# Nanobody design against a helix and strand of a family 2 glycosyltransferase

This site posed a problem of mixed chemistry. A largely polar helix ran through a short loop into a strand bearing aromatic rings, so a binder had to satisfy hydrogen-bonding groups and cover greasy surface within one small area. The target was a glycosyltransferase family 2 protein from Erysipelotrichaceae, possibly a single domain of it, and the binder was a 117-residue nanobody. All structures and binding effects here are computed, not measured, and may be mistaken.

Target sequence: MALSESGVSVLIPAYNAADYIDKTLQSVIDQQYDDYEIVIVDDGSSDTTIRVIESWKKRYPQKFIIKTQKNSGVSATRNTLLSLARKKYFTFLDSDDYLDN

Starting nanobody: QVQLQESGGGLVQPGGSLRLSCAASGSISSIDAMGWYRQAPGKQREPVAISLSEDRTAYAEPVKGRFTISRDNAQNKVYLQMNSLKPEDTAVYYCWLLLSPGGPESWGQGTQVTVSS

Here is the predicted structure of the unmutated complex.
């Protein structure tokens, strides 16, 4: 096992985010820094959020960790994200926000 | 029921160091994570450093290279060594414990850290 000391887990809580999460995820994929992972927890969405997220994982299978949970609220979702993070550093990114190049 | 007690806060000059300690007591059947959050004036409480296991730690990006979390599982204690402190690190620092993923969390009462000349 070898963990990068400079890697970042980008932690994204998702709930009914089908209309905007593509832009959010594209902004992370467009980063030139390559030592990262994207962790997404779907908080029991009722729209097509899960389908959108899974299509991203299919395109970038080594970048994504995805989990779905019963709707439990943003605080519980953020705690689940922290528990799944595997990189040394983390940053939260809302599913309707994005990273600058 | 879990009780968390922090210590080690205080006033320090920029560039200085502090070491925070937190002791957990009470009914502890399992621990998913322990760590530290902070809340600066007018801001939301945010995670700073999380210990998920003895060999897994994670840090918020703003404290990269300056803060080190460590844990004493035998005594149910967690520590935060804070080096190269900056005025933007000024906040109330809270010890935090998560019993299970997405489950109930416990908080300490907080200890003030002030970085000012």
């Amino acid at each position: 096992m070898a963990l990068s000391e400079s890697g970042v887990s980008v932690l994204i809580p998702a709930y009914n985010a089908a209309d905007y999460i593509d832009k959010t995820l594209q902004s992370v994929i467009d980063q030139q820094y390559d030592d990262y992972e994207i962790v997404i927890v779907d908080d029991g969405s009722s729209d097509t959020t899960i389908r959108v997220i899974e299509s991203w994982k299919k395109r970038y299978p080594q970048k994504f960790i995805i989990k779905t949970q019963k709707n439990s609220g943003v605080s519980a979702t953020r705690n689940t994200l922290l528990s799944l993070a595997r990189k040394k550093y983390f940053t939260f990114l809302d599913s309707d926000d994005y990273l600058d190049n | 029921q879990v009780q968390l007690q922090e210590s080690g806060g205080g006033l320090v000059q920029p560039g200085g160091s502090l070491r925070l300690s937190c002791a957990a007591s009470g009914s502890i059947s399992s621990i998913d994570a322990m760590g530290w959050y902070r809340q600066a004036p007018g801001k939301q409480r945010e995670p700073v450093a999380i210990s998920l296991s003895e060999d897994r730690t994670a840090y918020a990006e703003p404290v990269k290279g300056r803060f080190t979390i460590s844990r004493d599982n035998a005594q149910n204690k967690v520590y935060l060594q804070m080096n190269s402190l900056k005025p933007e690190d000024t906040a109330v620092y809270y010890c935090w414990l998560l019993l299970s993923p997405g489950g109930p969390e416990s908080w300490g009462q907080g200890t003030q850290v002030t970085v000012s000349s």

Numbering runs sequentially along each chain and follows no antibody scheme. In the starting model, binder Tyr59 and Glu61 paired their backbones with the target strand at Lys88 and Phe90, while binder Pro47, Ala58 and Ala60 lay against Phe90. Binder Asp32 and Glu105 hydrogen bonded to the target helix at Ser83 and Asn79, respectively.

A script chose the swaps, all of them in the nanobody. Each trial was built on and compared with the parent, meaning the best design up to that point.

## The helix face and the neighboring strand

Trial 1 made Leu52Lys in CDR2, and the result was a better predicted binder. The leucine had only grazed target Leu82, Ser83 and Ala85, whereas the lysine hydrogen bonded to the backbone of Leu82 and Ala85. Carbonyls at the end of a helix often lack partners, so a flexible side chain tipped with a positive donor probably suited this spot. Binder Arg56 lost its own bond to target Ala85. Lys52 was carried forward.

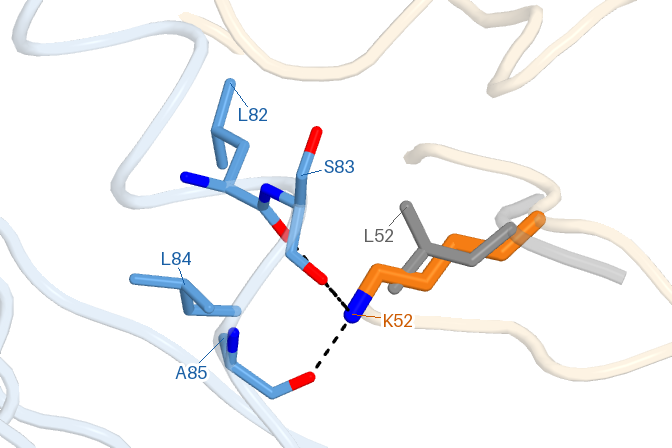
Leu52Lys beside target Leu82, Ser83, Leu84 and Ala85, with the old side chain in gray, the new one in orange and target residues in blue. Only one of the repeated predictions is pictured each time, with dashes for its possible hydrogen bonds; the text counts only contacts that most of the models share.

With Pro101Leu in CDR3, trial 2 made the modelled interaction stronger. Proline had made only glancing contact with target Ser83, but leucine rested against both Asn79 and Ser83. A longer aliphatic side chain likely covered the helix better, and removing proline may also have freed the loop. The gain came even though binder Asp32 lost its hydrogen bond to target Ser83, and Leu101 joined the parent.

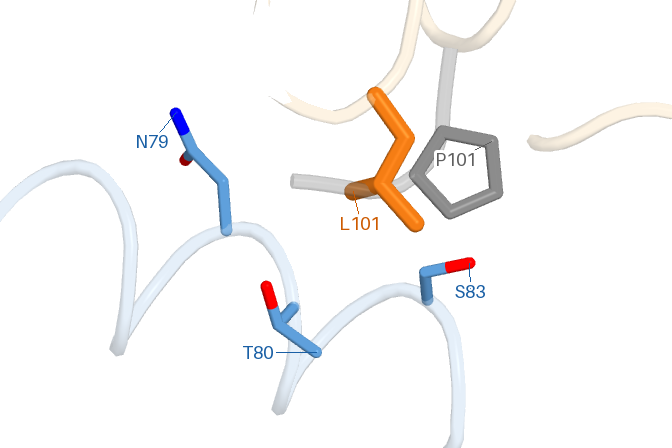
Pro101Leu with target Asn79, Thr80 and Ser83.

Trial 3, Ala58Leu in CDR2, left predicted binding about the same. Leucine kept the alanine's contact with target Phe90 and also reached Ala85. There was evidently room for it, but the extra contact brought no clear benefit, and the parent kept Ala58.

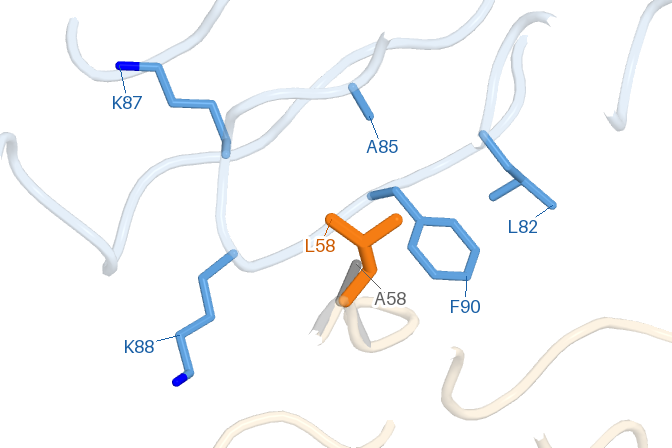
Ala58Leu among target Leu82, Ala85, Lys87, Lys88 and Phe90.

In trial 4, Leu98Val in CDR3 was computed to be strongly unfavorable. Leucine had leaned on target Asn79, while the shorter valine made no lasting contact. Binder Leu101 also came away from Asn79, and a new hydrogen bond to that residue from binder Tyr37 did not compensate. Leu98 probably both covered the helix and helped position CDR3, and it was retained.

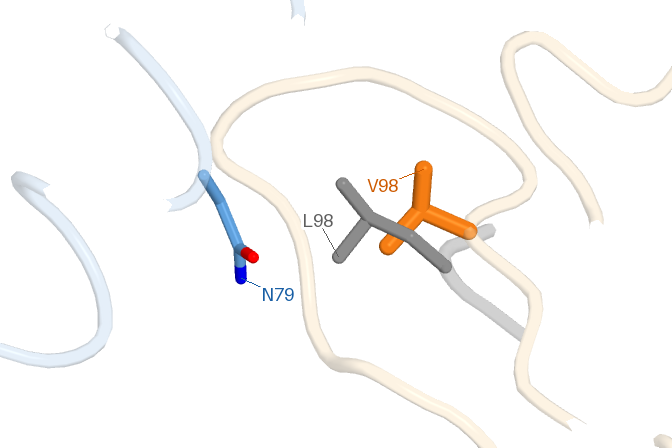
Leu98Val next to target Asn79.

Trial 5 combined Lys52Arg, Tyr59Trp and Glu105Asp, and gave a far poorer predicted binder. In the parent, Lys52 had bonded to the target helix end, Tyr59 had paired with the strand and touched Lys88 and Tyr89, and Glu105 had bonded to Ser75 and Asn79. The variant could not be placed reliably on the target, so its contacts were unknown. Each swap kept the general chemistry while changing size or reach, but none could be blamed individually. All three were dropped.

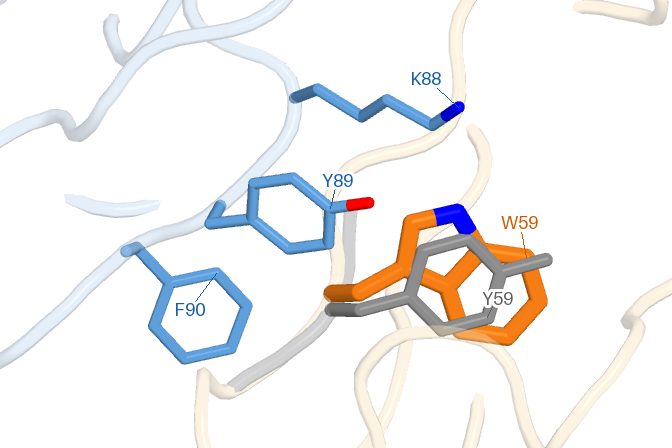
Tyr59Trp with target Lys88, Tyr89 and Phe90.

## CDR1 and CDR2 around the helix end

Asp32Glu in CDR1, trial 6, was computed to be roughly neutral. The parent's aspartate had no consistent partner, and glutamate, one carbon longer, reached target Ser83 to form a hydrogen bond. Such a bond may do little more than replace one to water. The parent was unchanged.

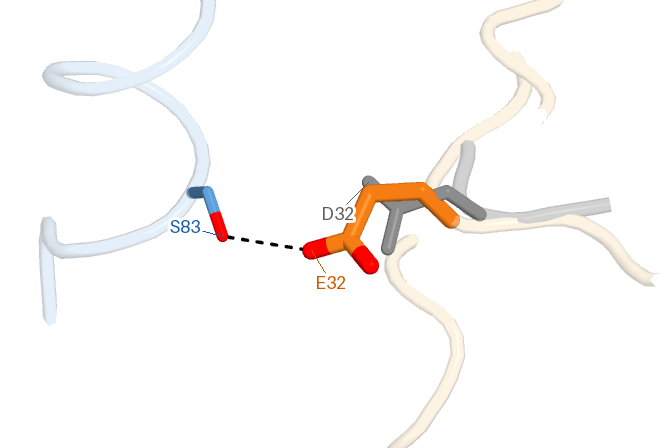
Asp32Glu beside target Ser83.

Trial 7 tried Ala58Val, and the modelled interaction held about level. Valine sat against target Phe90 as alanine had, and binder Lys52 gained a bond to the backbone of target Ser83. Neither the added bulk nor that bond appeared to matter much, so Ala58 stayed.

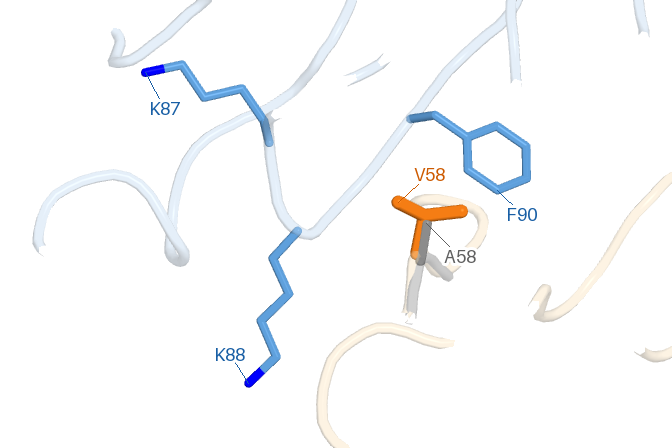
Ala58Val with target Lys87, Lys88 and Phe90.

Predicted binding hardly moved in trial 8, which made Thr57Leu in CDR2. Threonine had hydrogen bonded to target Lys88, and leucine merely brushed it. That bond therefore seemed dispensable, perhaps because the lysine could be solvated just as well. The swap was not adopted at this stage.

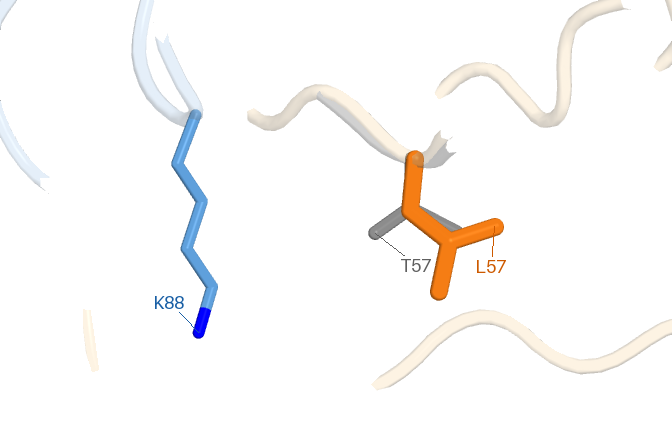
Thr57Leu next to target Lys88.

For Lys52Ile, trial 9, predicted binding was much weaker. Isoleucine could not make the lysine's bonds to the backbone of target Leu82 and Ala85, and it only skimmed Leu82 and Ser83. Binder Leu101 also lost contact with target Asn79. Binder Arg56 gained bonds to the backbone of target Ser83 and Ala85 and a contact with Leu3, without making up the loss. Together with trial 1, this suggested that the helix end needed a donor from position 52 itself. Lys52 remained.

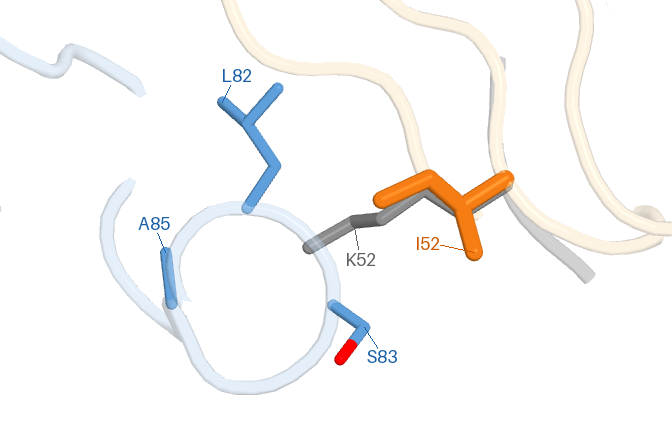
Lys52Ile facing target Leu82, Ser83 and Ala85.

Trial 10 brought together Asp32Glu, Ala33Met and Thr57Leu, and the combination was computed to be favorable. Glu32 bonded to target Ser83, and Leu57 traded the threonine's bond to target Lys88 for a light touch. In CDR1, where Ala33 had made no regular contact, methionine spread across target Asn79, Leu82 and Ser83. Binder Ile50 also gained contact with target Phe90.

The swaps at 32 and 57 had each been neutral alone, which made better coverage of the helix a plausible explanation. However, Ala33Met was never tried by itself, so the gain belonged to the set. All three swaps entered the parent.

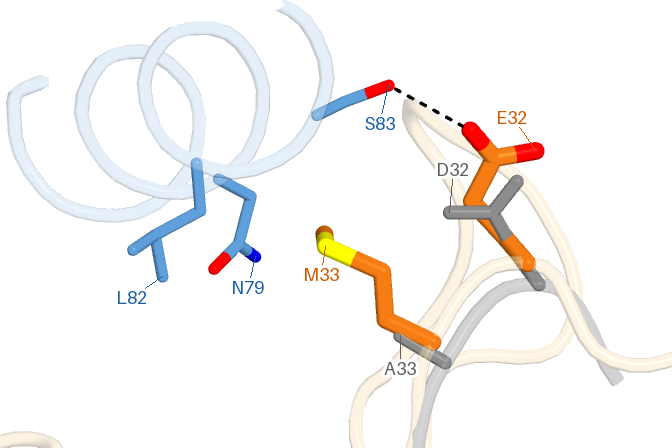
Ala33Met and Asp32Glu with target Asn79, Leu82 and Ser83.

## CDR2 along the loop and the Phe90 patch

The modelled interaction became much weaker with Ala58Phe in trial 11. Alanine had fitted against target Phe90, but the variant yielded no trustworthy arrangement of the complex. Since valine and leucine had been tolerated in the earlier parent, the rigid ring was probably too large for the space beside the strand. The swap was discarded.

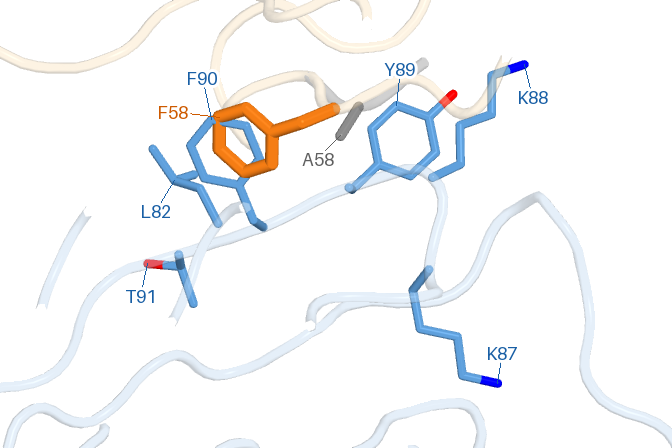
Ala58Phe laid onto the parent's pose, with target Leu82, Lys87, Lys88, Tyr89, Phe90 and Thr91.

Trial 12, Arg56Met in CDR2, produced a similar predicted binder. In this parent the arginine bonded to the backbone of target Ala85, while methionine found no stable partner. The bond from binder Glu32 to target Ser83 also disappeared. Arg56 may have been redundant because binder Lys52 already served the Ala85 backbone. The parent stood.

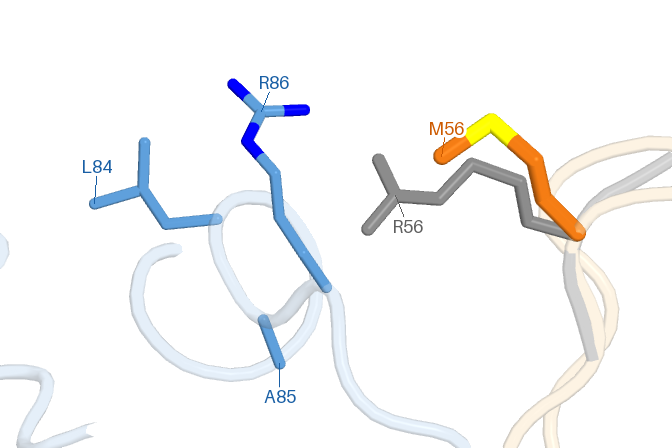
Arg56Met near target Leu84, Ala85 and Arg86.

Trial 13 repeated Ala58Leu on the newer parent, again with little change in predicted binding. Leucine touched target Phe90 as alanine had, but binder Ile50 lost its contact with that ring and Glu32 lost its bond to target Ser83. The larger side chain may simply have taken over surface from Ile50. Ala58 was kept.

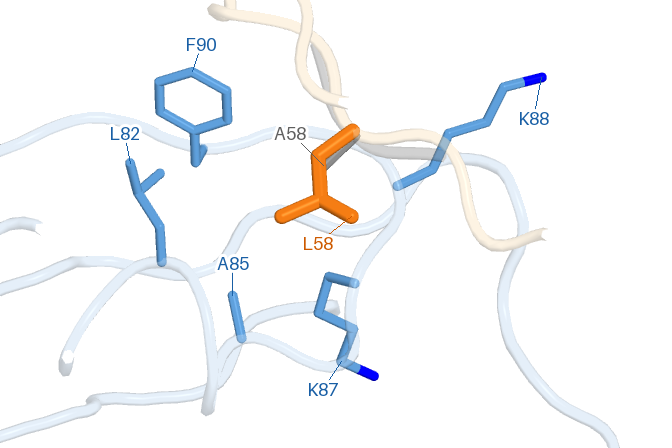
Ala58Leu in the newer parent, with target Leu82, Ala85, Lys87, Lys88 and Phe90.

Removing a side chain altogether with Arg56Gly, in trial 14, was computed to make little difference. The bond to the backbone of target Ala85 vanished, and glycine put nothing in its place. This supported the view that the side chain at 56 bore little load, and the swap was not carried forward.

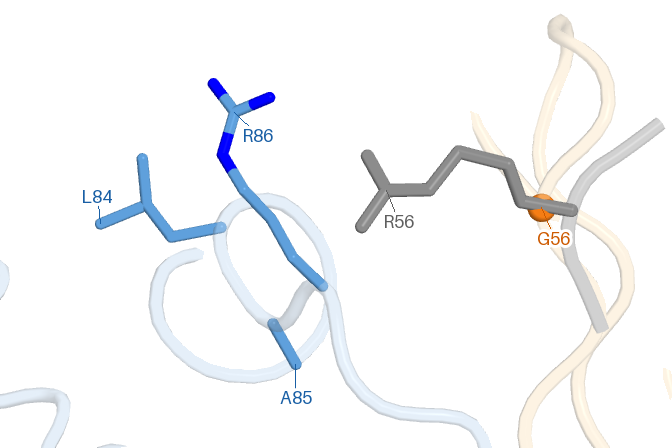
Arg56Gly near target Leu84, Ala85 and Arg86.

In trial 15, Ile50Gln in CDR2 made a much poorer predicted binder. Isoleucine had bridged target Leu82 and Phe90, linking the helix to the strand, and with glutamine no dependable binding geometry emerged. Burying an amide between two nonpolar side chains would cost its hydration and offer little in return, which probably explained the result. Ile50 stayed.

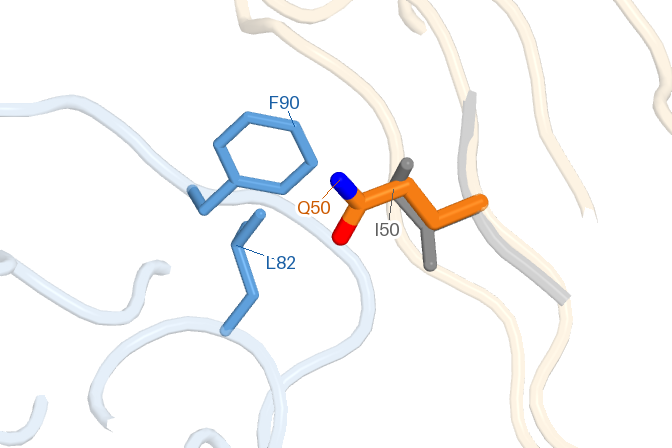
Ile50Gln laid onto the parent's pose, with target Leu82 and Phe90.

Trial 16 reversed a charge with Arg56Glu, and the modelled interaction was essentially unchanged. Glutamate lost the arginine's bond to target Ala85 and formed no persistent contact, and binder Glu32 again let go of target Ser83. Position 56 had now accepted positive, negative, nonpolar and absent side chains, as might be expected at a solvent-exposed rim. The parent kept arginine.

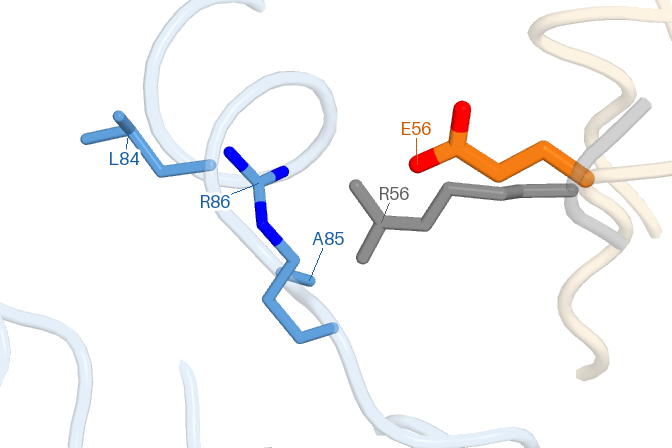
Arg56Glu near target Leu84, Ala85 and Arg86.

## Side chains over the helix and the strand

Leu101Ile, trial 17, gave a comparable predicted binder. Isoleucine held the leucine's contact with target Ser83 but not with Asn79, and the bond from binder Glu32 to Ser83 was lost too. The earlier gain over proline therefore seemed not to depend on reaching Asn79, since either aliphatic isomer served. Leu101 was retained.

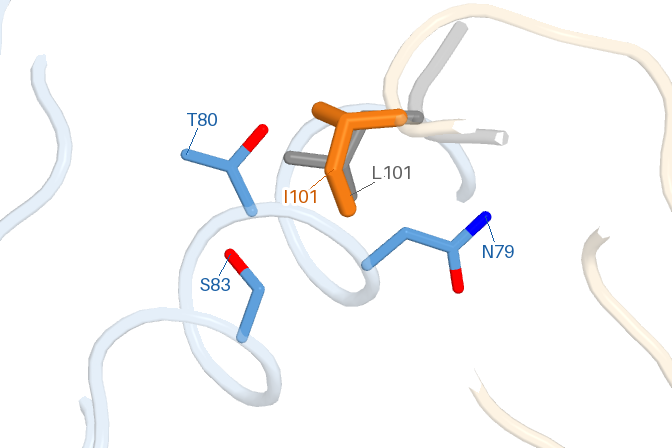
Leu101Ile with target Asn79, Thr80 and Ser83.

Trial 18 made Tyr59His in CDR2, and predicted binding stayed much as it was. Histidine preserved the backbone pairing with target Lys88 and Phe90 and the contact with Tyr89, though it no longer lay against Lys88. Binder Glu32 once more lost its bond to target Ser83. The main chain probably did much of the work here, leaving room for a smaller ring. The swap was not adopted.

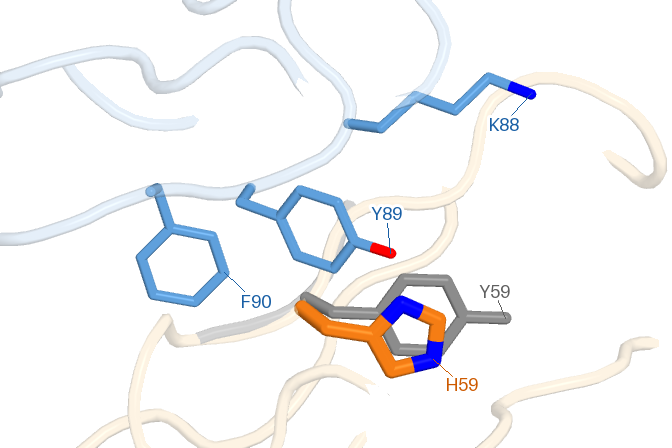
Tyr59His with target Lys88, Tyr89 and Phe90.

## The assembled interface

The best design overall came from trial 10 and carried Asp32Glu, Ala33Met, Leu52Lys, Thr57Leu and Pro101Leu. It was a far better predicted binder than the starting nanobody, and its interface was modelled with confidence.

Final nanobody: QVQLQESGGGLVQPGGSLRLSCAASGSISSIEMMGWYRQAPGKQREPVAISKSEDRLAYAEPVKGRFTISRDNAQNKVYLQMNSLKPEDTAVYYCWLLLSLGGPESWGQGTQVTVSS

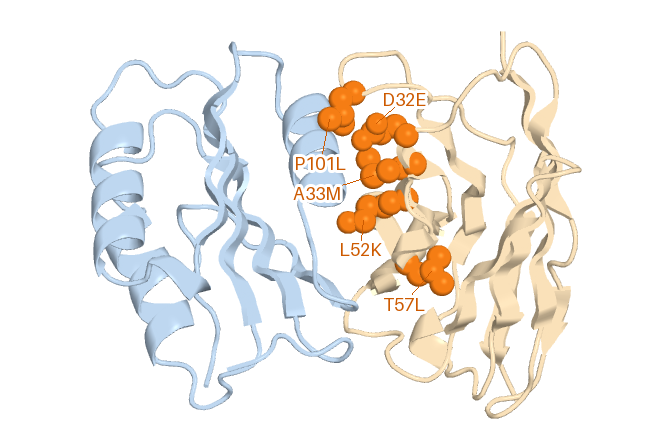
The whole final complex, with the target in pale blue, the binder in pale orange and side chains that differ from the start as orange spheres.

## What this target wants from a binder

On the target helix, the predictions favored a hydrogen-bond donor at its end and nonpolar cover along its face. Binder Lys52 supplied the donor to the backbone of target Leu82 and Ala85, where leucine and isoleucine did less well. The cover over target Asn79 and Ser83 came from the full length of binder Leu98 and from leucine or isoleucine at 101. Binder Met33 added to it, though it was supported only in combination with Glu32 and Leu57.

Toward the strand, the predictions favored hydrophobic Ile50 between target Leu82 and Phe90, and a small or medium aliphatic residue at binder position 58. Backbone pairing through binder positions 59 and 61 anchored the final model, with tyrosine or histidine acceptable at 59. Binder Pro47, Ala60 and Lys64 also met the strand but were never varied.

Side-chain hydrogen bonds from binder positions 32, 56 and 57 came and went with little computed effect. The changes to avoid, by these predictions, were an aliphatic residue at 52, shortening Leu98 to valine, a polar amide at 50, a phenyl ring at 58, and the combination of Lys52Arg, Tyr59Trp and Glu105Asp.